# Reading a minibinder interface through its mutants

The target is a DUF1684 domain-containing protein from Actinomycetes.

Target sequence: MYEPDPRWVREGRFLPFDTPRPVTVGPAVEGLEHVYDSPGQIEFEPAGTRHRLTAFNGSAPGSLMVLFTDRTSGVTTYAANRSLQIAAPDAEGRVTIDFNRAGNLPCAYTDLATCPLPPAENRLPIAVEAGEKIPLERAGRP

Starting minibinder sequence: QHHYSPNSTIMAFKDKDGNEISFVVPGMDEGLQESELRRIFLDFAREMEEKAPQYSAAELRRKIDEFMRKLEEVRNR

Predicted starting complex, target first:
Amino acid sequence: MYEPDPRWVREGRFLPFDTPRPVTVGPAVEGLEHVYDSPGQIEFEPAGTRHRLTAFNGSAPGSLMVLFTDRTSGVTTYAANRSLQIAAPDAEGRVTIDFNRAGNLPCAYTDLATCPLPPAENRLPIAVEAGEKIPLERAGRP
Amino acid sequence: QHHYSPNSTIMAFKDKDGNEISFVVPGMDEGLQESELRRIFLDFAREMEEKAPQYSAAELRRKIDEFMRKLEEVRNR
Repeated sequence: MYEPDPRWVREGRFLPFDTPRPVTVGPAVEGLEHVYDSPGQIEFEPAGTRHRLTAFNGSAPGSLMVLFTDRTSGVTTYAANRSLQIAAPDAEGRVTIDFNRAGNLPCAYTDLATCPLPPAENRLPIAVEAGEKIPLERAGRP
Repeated sequence: QHHYSPNSTIMAFKDKDGNEISFVVPGMDEGLQESELRRIFLDFAREMEEKAPQYSAAELRRKIDEFMRKLEEVRNR
């Protein structure tokens, strides 16, 4: 884990689609794509540059989930993705994006599991130096 | 009954005869940062990494079912 850093708690906006939009999420293994409905996108501006993340429905009503990579991916954090749960937007569409809570899926811990790959727009061109790093259990194995 | 979600993962193993067996690990809101879920998952993964090529397809399915029951038990607490 990175040390929690309040600079990685971001305010953003949820930009809903008029109707749920199908988004292809490819597995790390060729030929096993899945299509999921996206309720919309999350917009935020780290360091003054606007980014949009395509969101998916979370498990709680109105909550969202984002799969992403960033410039730490494959360096200090797991290469294929990290996942982030986001509470339901408020009445004005505001969300809090706490990258300190970005975490690994099971595929980060074993080669037996295939990860979903984030949509191309969720490949952030910044280094998100927060949240879970490459698991020690994987990093300690050949 | 269960549907894929973007945070679900697919696990796959080859049995002793080279047949591939796969299943979906459902998404977990807590992720594997919760220590009991992490331990259950890592114990299963390490056993399968070591022993899956020694098991028949039926044995693998039984192991998968046991793993899924352990996960469900913790998630329902």

Every structure and binding outcome here is a computed prediction, not a measurement.

## T9L

Binder Thr9, in strand 2, rests against target Pro106. Is T9L a neutral change to the starting design, our first parent?

No, it is predicted to be highly detrimental. The mutant cannot be placed reliably on the target, and the parent stays. Perhaps this strand position needs threonine's compact, beta-branched shape.

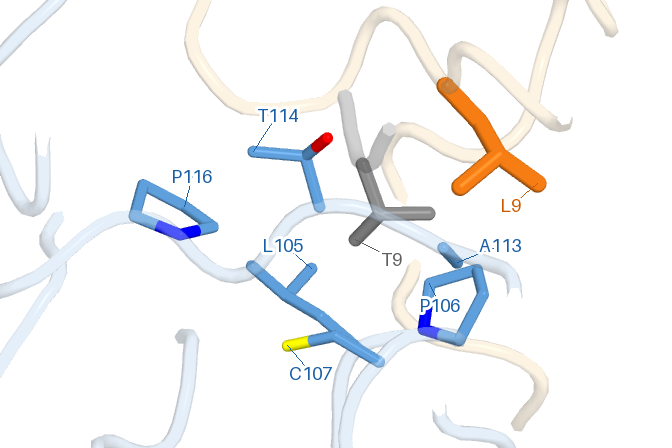
T9L near target Pro106, Ala113 and Thr114, with the old side chain gray, the new one orange and target residues blue. Here and below, any dashes link polar atoms that lie close in one sampled model; a bond that most other predictions lack is treated as absent in the text.

## S5D

Binder Ser5, in a loop, hydrogen-bonds through its backbone to target Tyr36. How does the S5D mutant bind compared with the parent?

More tightly, by prediction, and it becomes the parent. Asp5 only grazes Tyr36, but binder Tyr4 gains a backbone pairing with target Val35. Binder Asn7 leaves target Met65 and Leu105 to hydrogen-bond with the backbone of Asn57 and Gly58. Aspartate may help indirectly by reshaping the loop.

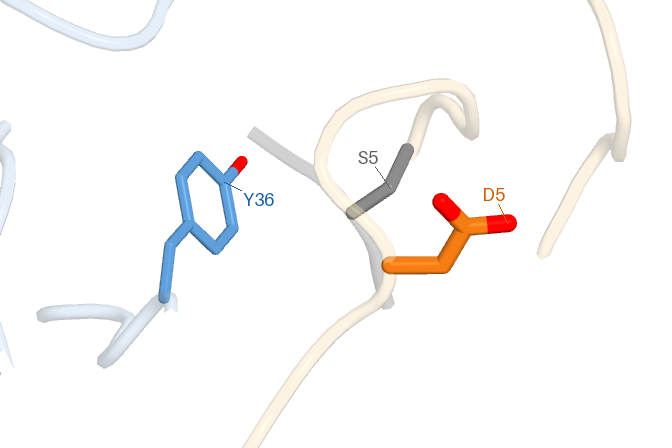
S5D beside target Tyr36.

## F13W

Binder Phe13, in strand 2, lies against target Leu112. True or false: F13W changes binding very little?

False; predicted binding deteriorates, so Phe13 stays. Trp13 still meets Leu112, but binder Arg46 loses its hydrogen bond to the backbone of target Tyr109. The larger ring may nudge helix 2.

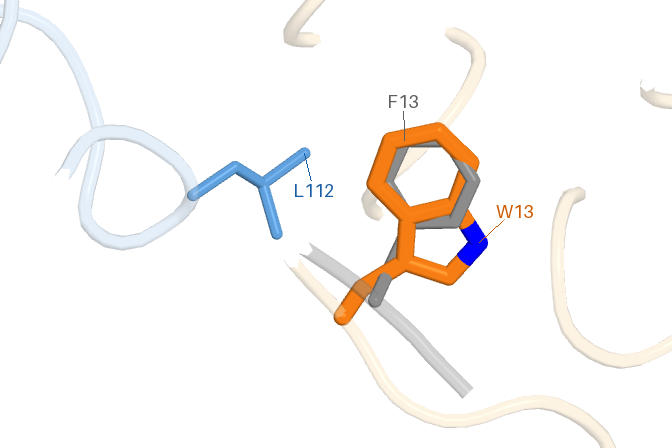
F13W beside target Leu112.

## D5A+F13Y

Binder Asp5 grazes target Tyr36, while Phe13 contacts target Leu112. Would D5A+F13Y tighten or loosen the grip?

Loosen it greatly, the prediction says, and we keep the parent. Both local contacts persist, but the binder shifts and loses the Tyr4 and Asn7 hydrogen bonds that arrived with Asp5. That fits a loop-organizing role for aspartate, although tyrosine's added hydroxyl could share the blame.

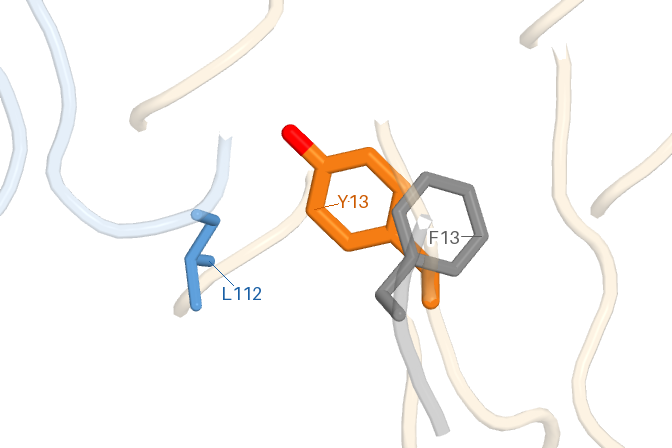
F13Y beside target Leu112.

## S22G+G27N+R61Y

Binder Ser22 in strand 3, Gly27 in a loop and Arg61 in helix 3 make no lasting target contact. We need a binder at least as good as the parent. Does S22G+G27N+R61Y clear that bar?

Yes, it is predicted to surpass it, and all three substitutions carry forward. Asn27 reaches target Leu105, and binder Asn7 gains a hydrogen bond to the backbone of target Ser59. Gly22 and Tyr61 remain off the interface but could affect the fold, so the credit cannot be divided.

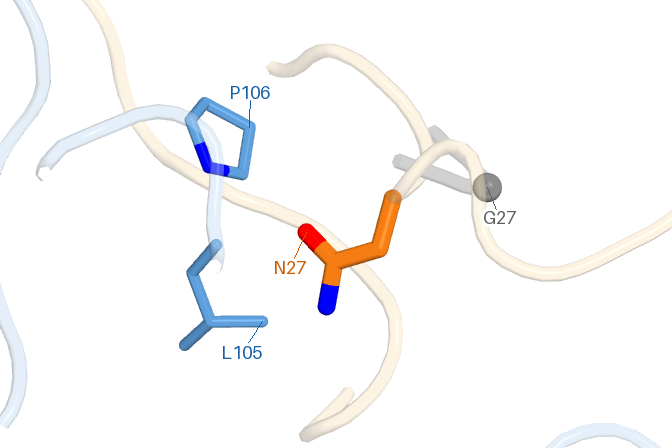
G27N near target Leu105 and Pro106.

## R38E+F41K

In binder helix 2, Arg38 leans on target Tyr109, and Phe41 covers target Pro106, Tyr109 and Thr110. Does R38E+F41K gain or lose affinity?

It loses a great deal of predicted affinity, and the parent stands. No dependable binding arrangement emerges. Burying charged lysine in place of an aromatic ring is probably costly, and the charge reversal at 38 may add to that.

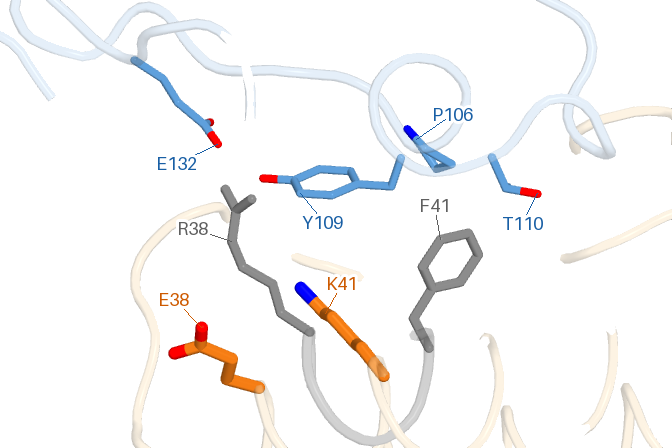
R38E+F41K laid onto the parent's pose, near target Pro106, Tyr109, Thr110 and Glu132.

## I10F

Binder Ile10, in strand 2, hydrogen-bonds through its backbone to target Thr114. Is I10F neutral for binding?

No, it is computed to be very harmful, and the parent is unchanged. The mutant's placement is too uncertain to read contacts from. In this parent, the strand may struggle to accommodate a bulky ring.

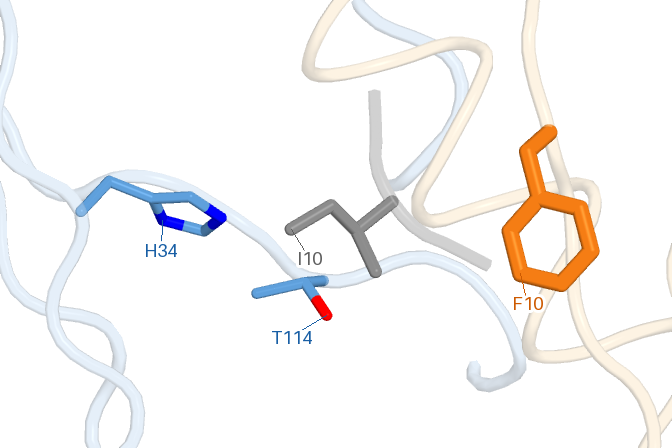
I10F laid onto the parent's pose, near target His34 and Thr114.

## P6H+I10Y

Binder Pro6 nestles its loop against target Tyr36 and Phe56, while Ile10 pairs with target Thr114. How does P6H+I10Y bind relative to the parent?

Far more weakly in the prediction, with no trustworthy docked structure, so neither substitution is kept. Tyrosine may share phenylalanine's difficulty in this background, and removing proline may also slacken the loop.

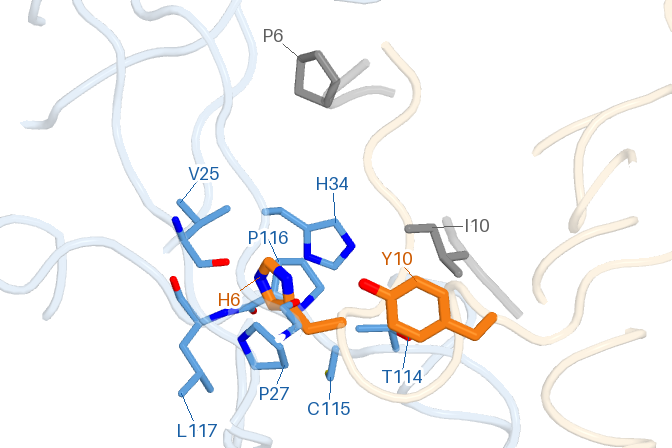
P6H+I10Y laid onto the parent's pose, near target Leu32, His34 and Thr114.

## A52S

Binder Ala52, in helix 2, has no persistent contact with the target. True or false: A52S makes little difference?

False; modelled binding deteriorates sharply, and Ala52 stays. The complex becomes uncertain, which the contacts do not explain. Serine favors helices less than alanine does, so the cost may lie within the binder's fold.

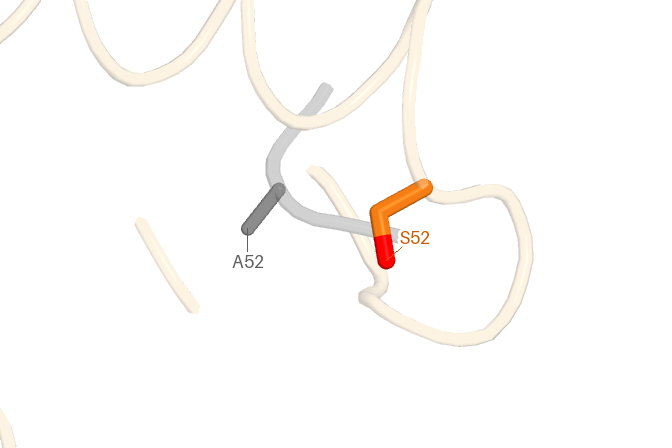
A52S laid onto the parent's pose, with no target residue close enough to draw.

## M11I+N27V

Binder Met11, in strand 2, touches target Ala113, and the loop's Asn27 touches target Leu105. Would M11I+N27V strengthen or weaken the hold?

Weaken it, by prediction, so the parent remains. Ile11 meets target Leu112 as well as Ala113, and Val27 keeps Leu105. However, binder Asn7 loses its hydrogen bond to target Ser59, and Ile10 loses part of its bonding to target Thr114. The added nonpolar contact may not repay those losses.

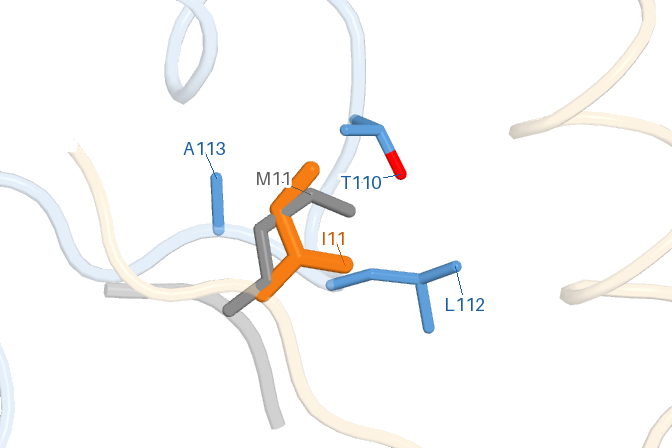
M11I near target Thr110, Leu112 and Ala113.

## I10F+G31A

Binder Ile10 pairs with target Thr114, while Gly31, in helix 1, has no regular target partner. Does I10F+G31A at least match the parent?

Yes, it is expected to bind better, and it becomes the parent. Phe10 keeps the backbone pairing, binder Met28 gains contact with target Pro106, and binder Asp29 reaches target Ser83 and Leu105, though Asn27 lets go of Leu105.

Since I10F alone fares badly in the same parent, G31A makes the difference here, perhaps by steadying helix 1. Without G31A on its own, we cannot say whether Phe10 helps or is merely tolerated.

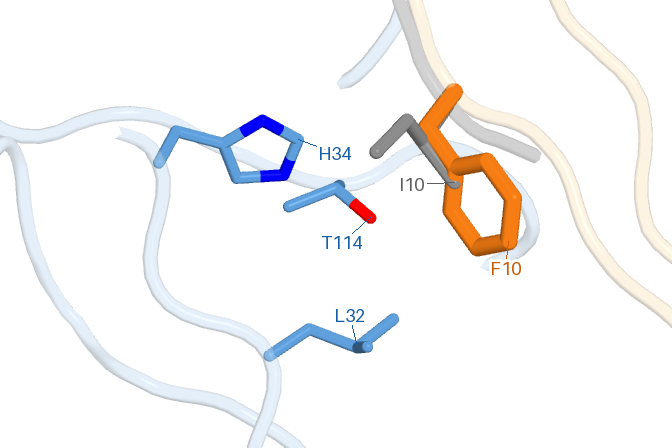
I10F near target Leu32, His34 and Thr114.

## S8V+P53S

Binder Ser8 in strand 2 and Pro53 in helix 2 both lack stable target contacts. Does affinity rise or fall with S8V+P53S?

Predicted affinity rises, and this mutant is the new parent. Neither new residue engages the target, and binder Asp29 loses target Ser83 and Leu105, so contacts offer no explanation. Valine suits strands and removing proline can relieve a helix, so either might improve the fold.

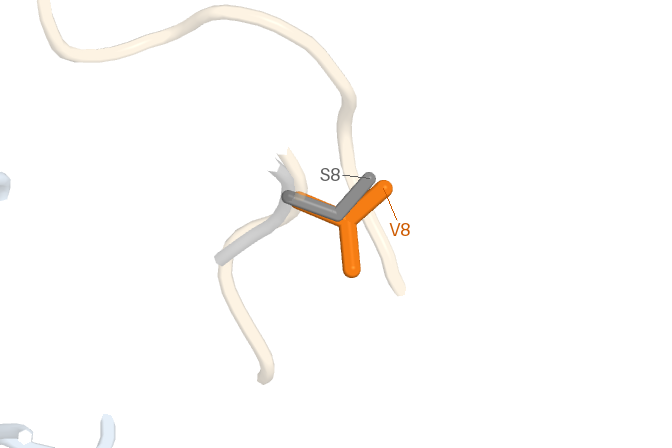
S8V, with no target residue close enough to draw.

## D5E+E30D

Binder Asp5 skims target Tyr36, while Glu30, in helix 1, hydrogen-bonds to target Ser59 and rests on Gln85. Is D5E+E30D a neutral exchange?

No, it is predicted to be strongly detrimental and is dropped. The new residues keep those contacts, but binder His3 loses its hydrogen bond to target Asp37. With charge unchanged, side-chain length presumably matters at one or both positions, though the contacts hardly explain so large a loss.

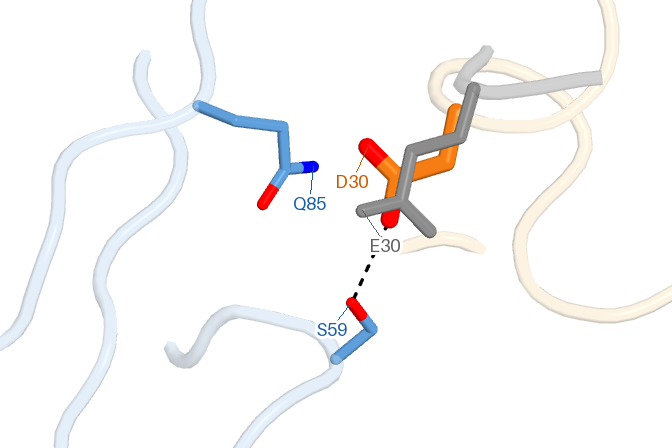
E30D near target Ser59 and Gln85.

## Q1V+H3A+R38V

At the binder's tip, Gln1 brushes target Val35. His3, in strand 1, lies on that valine and hydrogen-bonds to target Asp37, while binder Arg38 meets target Tyr109. How does Q1V+H3A+R38V compare with the parent?

It is modelled to bind much more weakly, so the parent stays. Val38 keeps Tyr109, but Val1 now pairs with target Gly31 and Glu33, and Ala3 with target Glu33 and Val35. Binder Tyr4 loses target His34, Val35 and Tyr36. Strand 1 seems to slip into a less favorable register.

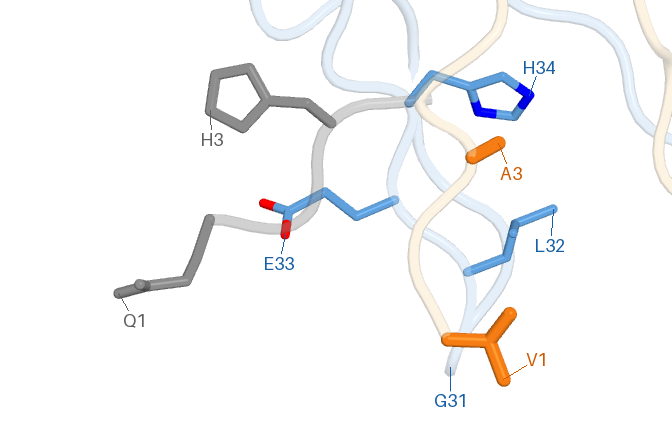
Q1V+H3A near target Gly31, Leu32, Glu33 and His34, with the old binder laid onto the new pose.

## H2Y+Q33W

Binder His2, in strand 1, pairs backbones with target Val35, and Gln33, in helix 1, hydrogen-bonds to the backbone of target Arg101. True or false: H2Y+Q33W leaves binding much as it is?

False; computed binding worsens, and neither substitution is retained. Tyr2 only brushes Val35, Trp33 finds no steady partner, and binder Glu30 loses target Ser59 and Gln85. The larger aromatics apparently fail to compensate for the lost polar contacts.

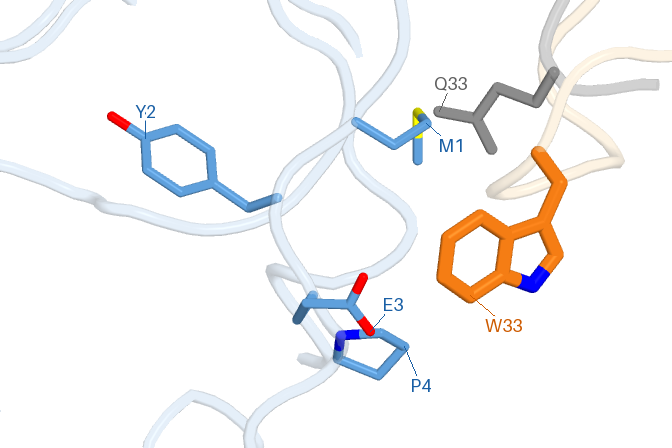
Q33W near target Met1, Tyr2, Glu3 and Pro4, with the old binder laid onto the new pose.

## M28G+R38H+R46L

Binder Met28, in helix 1, touches target Pro106. In helix 2, Arg38 rests on target Tyr109, while Arg46 hydrogen-bonds to that tyrosine's backbone, close to the like charge of target Arg141. Would M28G+R38H+R46L tighten or loosen the grip?

Loosen it considerably, by prediction, leaving the parent in place. Gly28 and Leu46 lose touch with the target, and His38 scarcely reaches target Glu137. Any relief from charge repulsion seems outweighed by lost packing and hydrogen bonding.

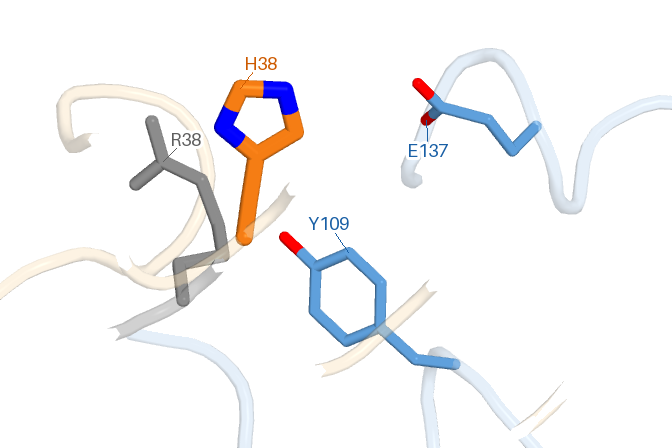
R38H near target Tyr109 and Glu137.

## E30S+F41I

Binder Glu30 engages target Ser59 and Gln85, and Phe41 spans target Pro106, Tyr109 and Thr110. Is E30S+F41I at least as good as the parent?

No, its predicted binding falls far short, and it is set aside. The binder shifts, Ser30 hydrogen-bonds to target Arg101, and Ile41 only grazes Pro106. As with lysine, losing the broad ring at 41 is a plausible cause, but neither mutant isolates it.

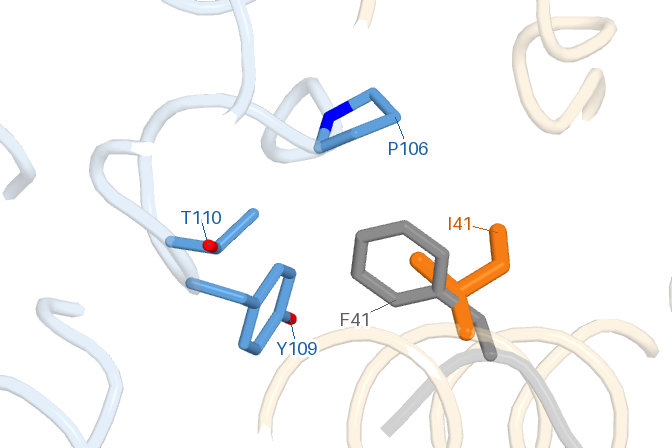
F41I near target Pro106, Tyr109 and Thr110.

## D5E+F10W

Binder Asp5 lightly touches target Tyr36, and Phe10 pairs with target Thr114. Does D5E+F10W gain or lose affinity?

It loses heavily in the prediction, so the parent holds. Trp10 keeps the pairing and adds target His34, and Glu5 still skims Tyr36, but binder Asn7 loses packing against target Gly58 and Ser59 and its hydrogen bond to Gln85. Both D5E mutants fare badly, suggesting that glutamate disturbs the loop, although tryptophan's bulk may contribute.

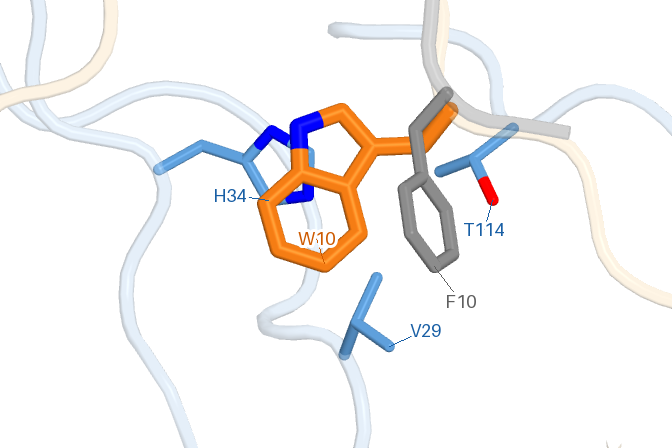
F10W near target Val29, His34 and Thr114.

## P6W+F13V

Binder Pro6 sits against target Tyr36 and Phe56, and Phe13 against target Leu112. Is P6W+F13V neutral?

No, it is predicted to be detrimental and is not adopted. Val13 retains Leu112, but Trp6 makes only glancing contacts, and binder Asn7 loses its hydrogen bonds to target Asn57 and Gly58. Binder Asp5 also approaches the like charge of target Asp37. Proline probably helps hold this loop in shape.

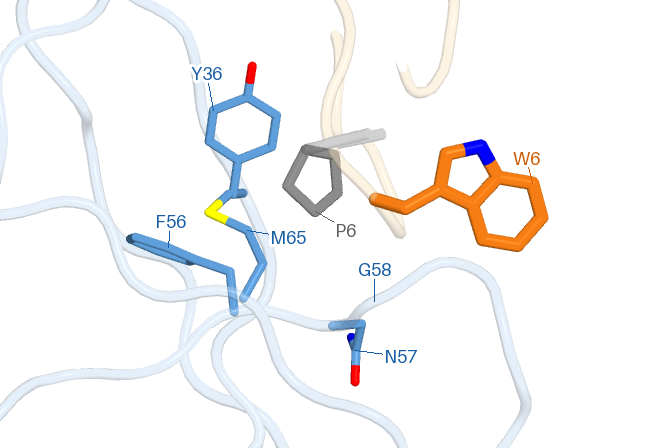
P6W near target Tyr36, Phe56, Asn57, Gly58 and Met65.

## What this target wants from a binder

The best design is S5D+S8V+I10F+S22G+G27N+G31A+P53S+R61Y, predicted to bind far better than the start.

Its sequence: QHHYDPNVTFMAFKDKDGNEIGFVVPNMDEALQESELRRIFLDFAREMEEKASQYSAAELYRKIDEFMRKLEEVRNR

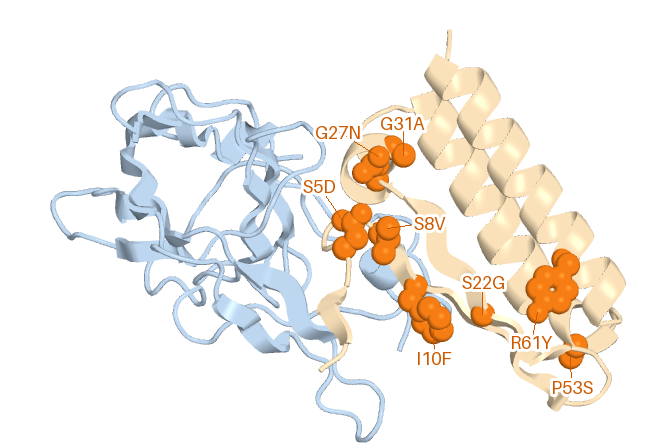
The final complex, with the target pale blue, the binder pale orange and side chains that differ from the start as orange spheres.

The predictions favor backbone pairing from both strand 1 and strand 2: binder His2 and Tyr4 with target Val35, and binder Phe10 and Ala12 with target Thr114 and Leu112. Binder His3 adds a hydrogen bond to target Asp37. The connecting loop does best with a short acid at 5, proline at 6 against target Tyr36 and Phe56, and an amide at 7 for the backbone of target Asn57 and Gly58.

Around target Pro106, Tyr109 and Thr110, the favored binder offers compact Thr9, nonpolar Met28, Leu32 and Leu42, aromatic Phe41, and long Arg38 and Arg46. Binder Phe13 covers target Leu112, while polar Asp29, Glu30 and Gln33 bond to target Gln85, Ser59 and Arg101, respectively.

The predictions argue against leucine at binder position 9, tryptophan at 13, serine at 52, and phenylalanine at 10 without Ala31. Less directly, because the substitutions come in combinations, they discourage replacing Asp5, Pro6 or Phe41, or shifting strand 1. They favor preserving the existing contacts while exploring nearby residues that may steady the binder's strands, loops and helices.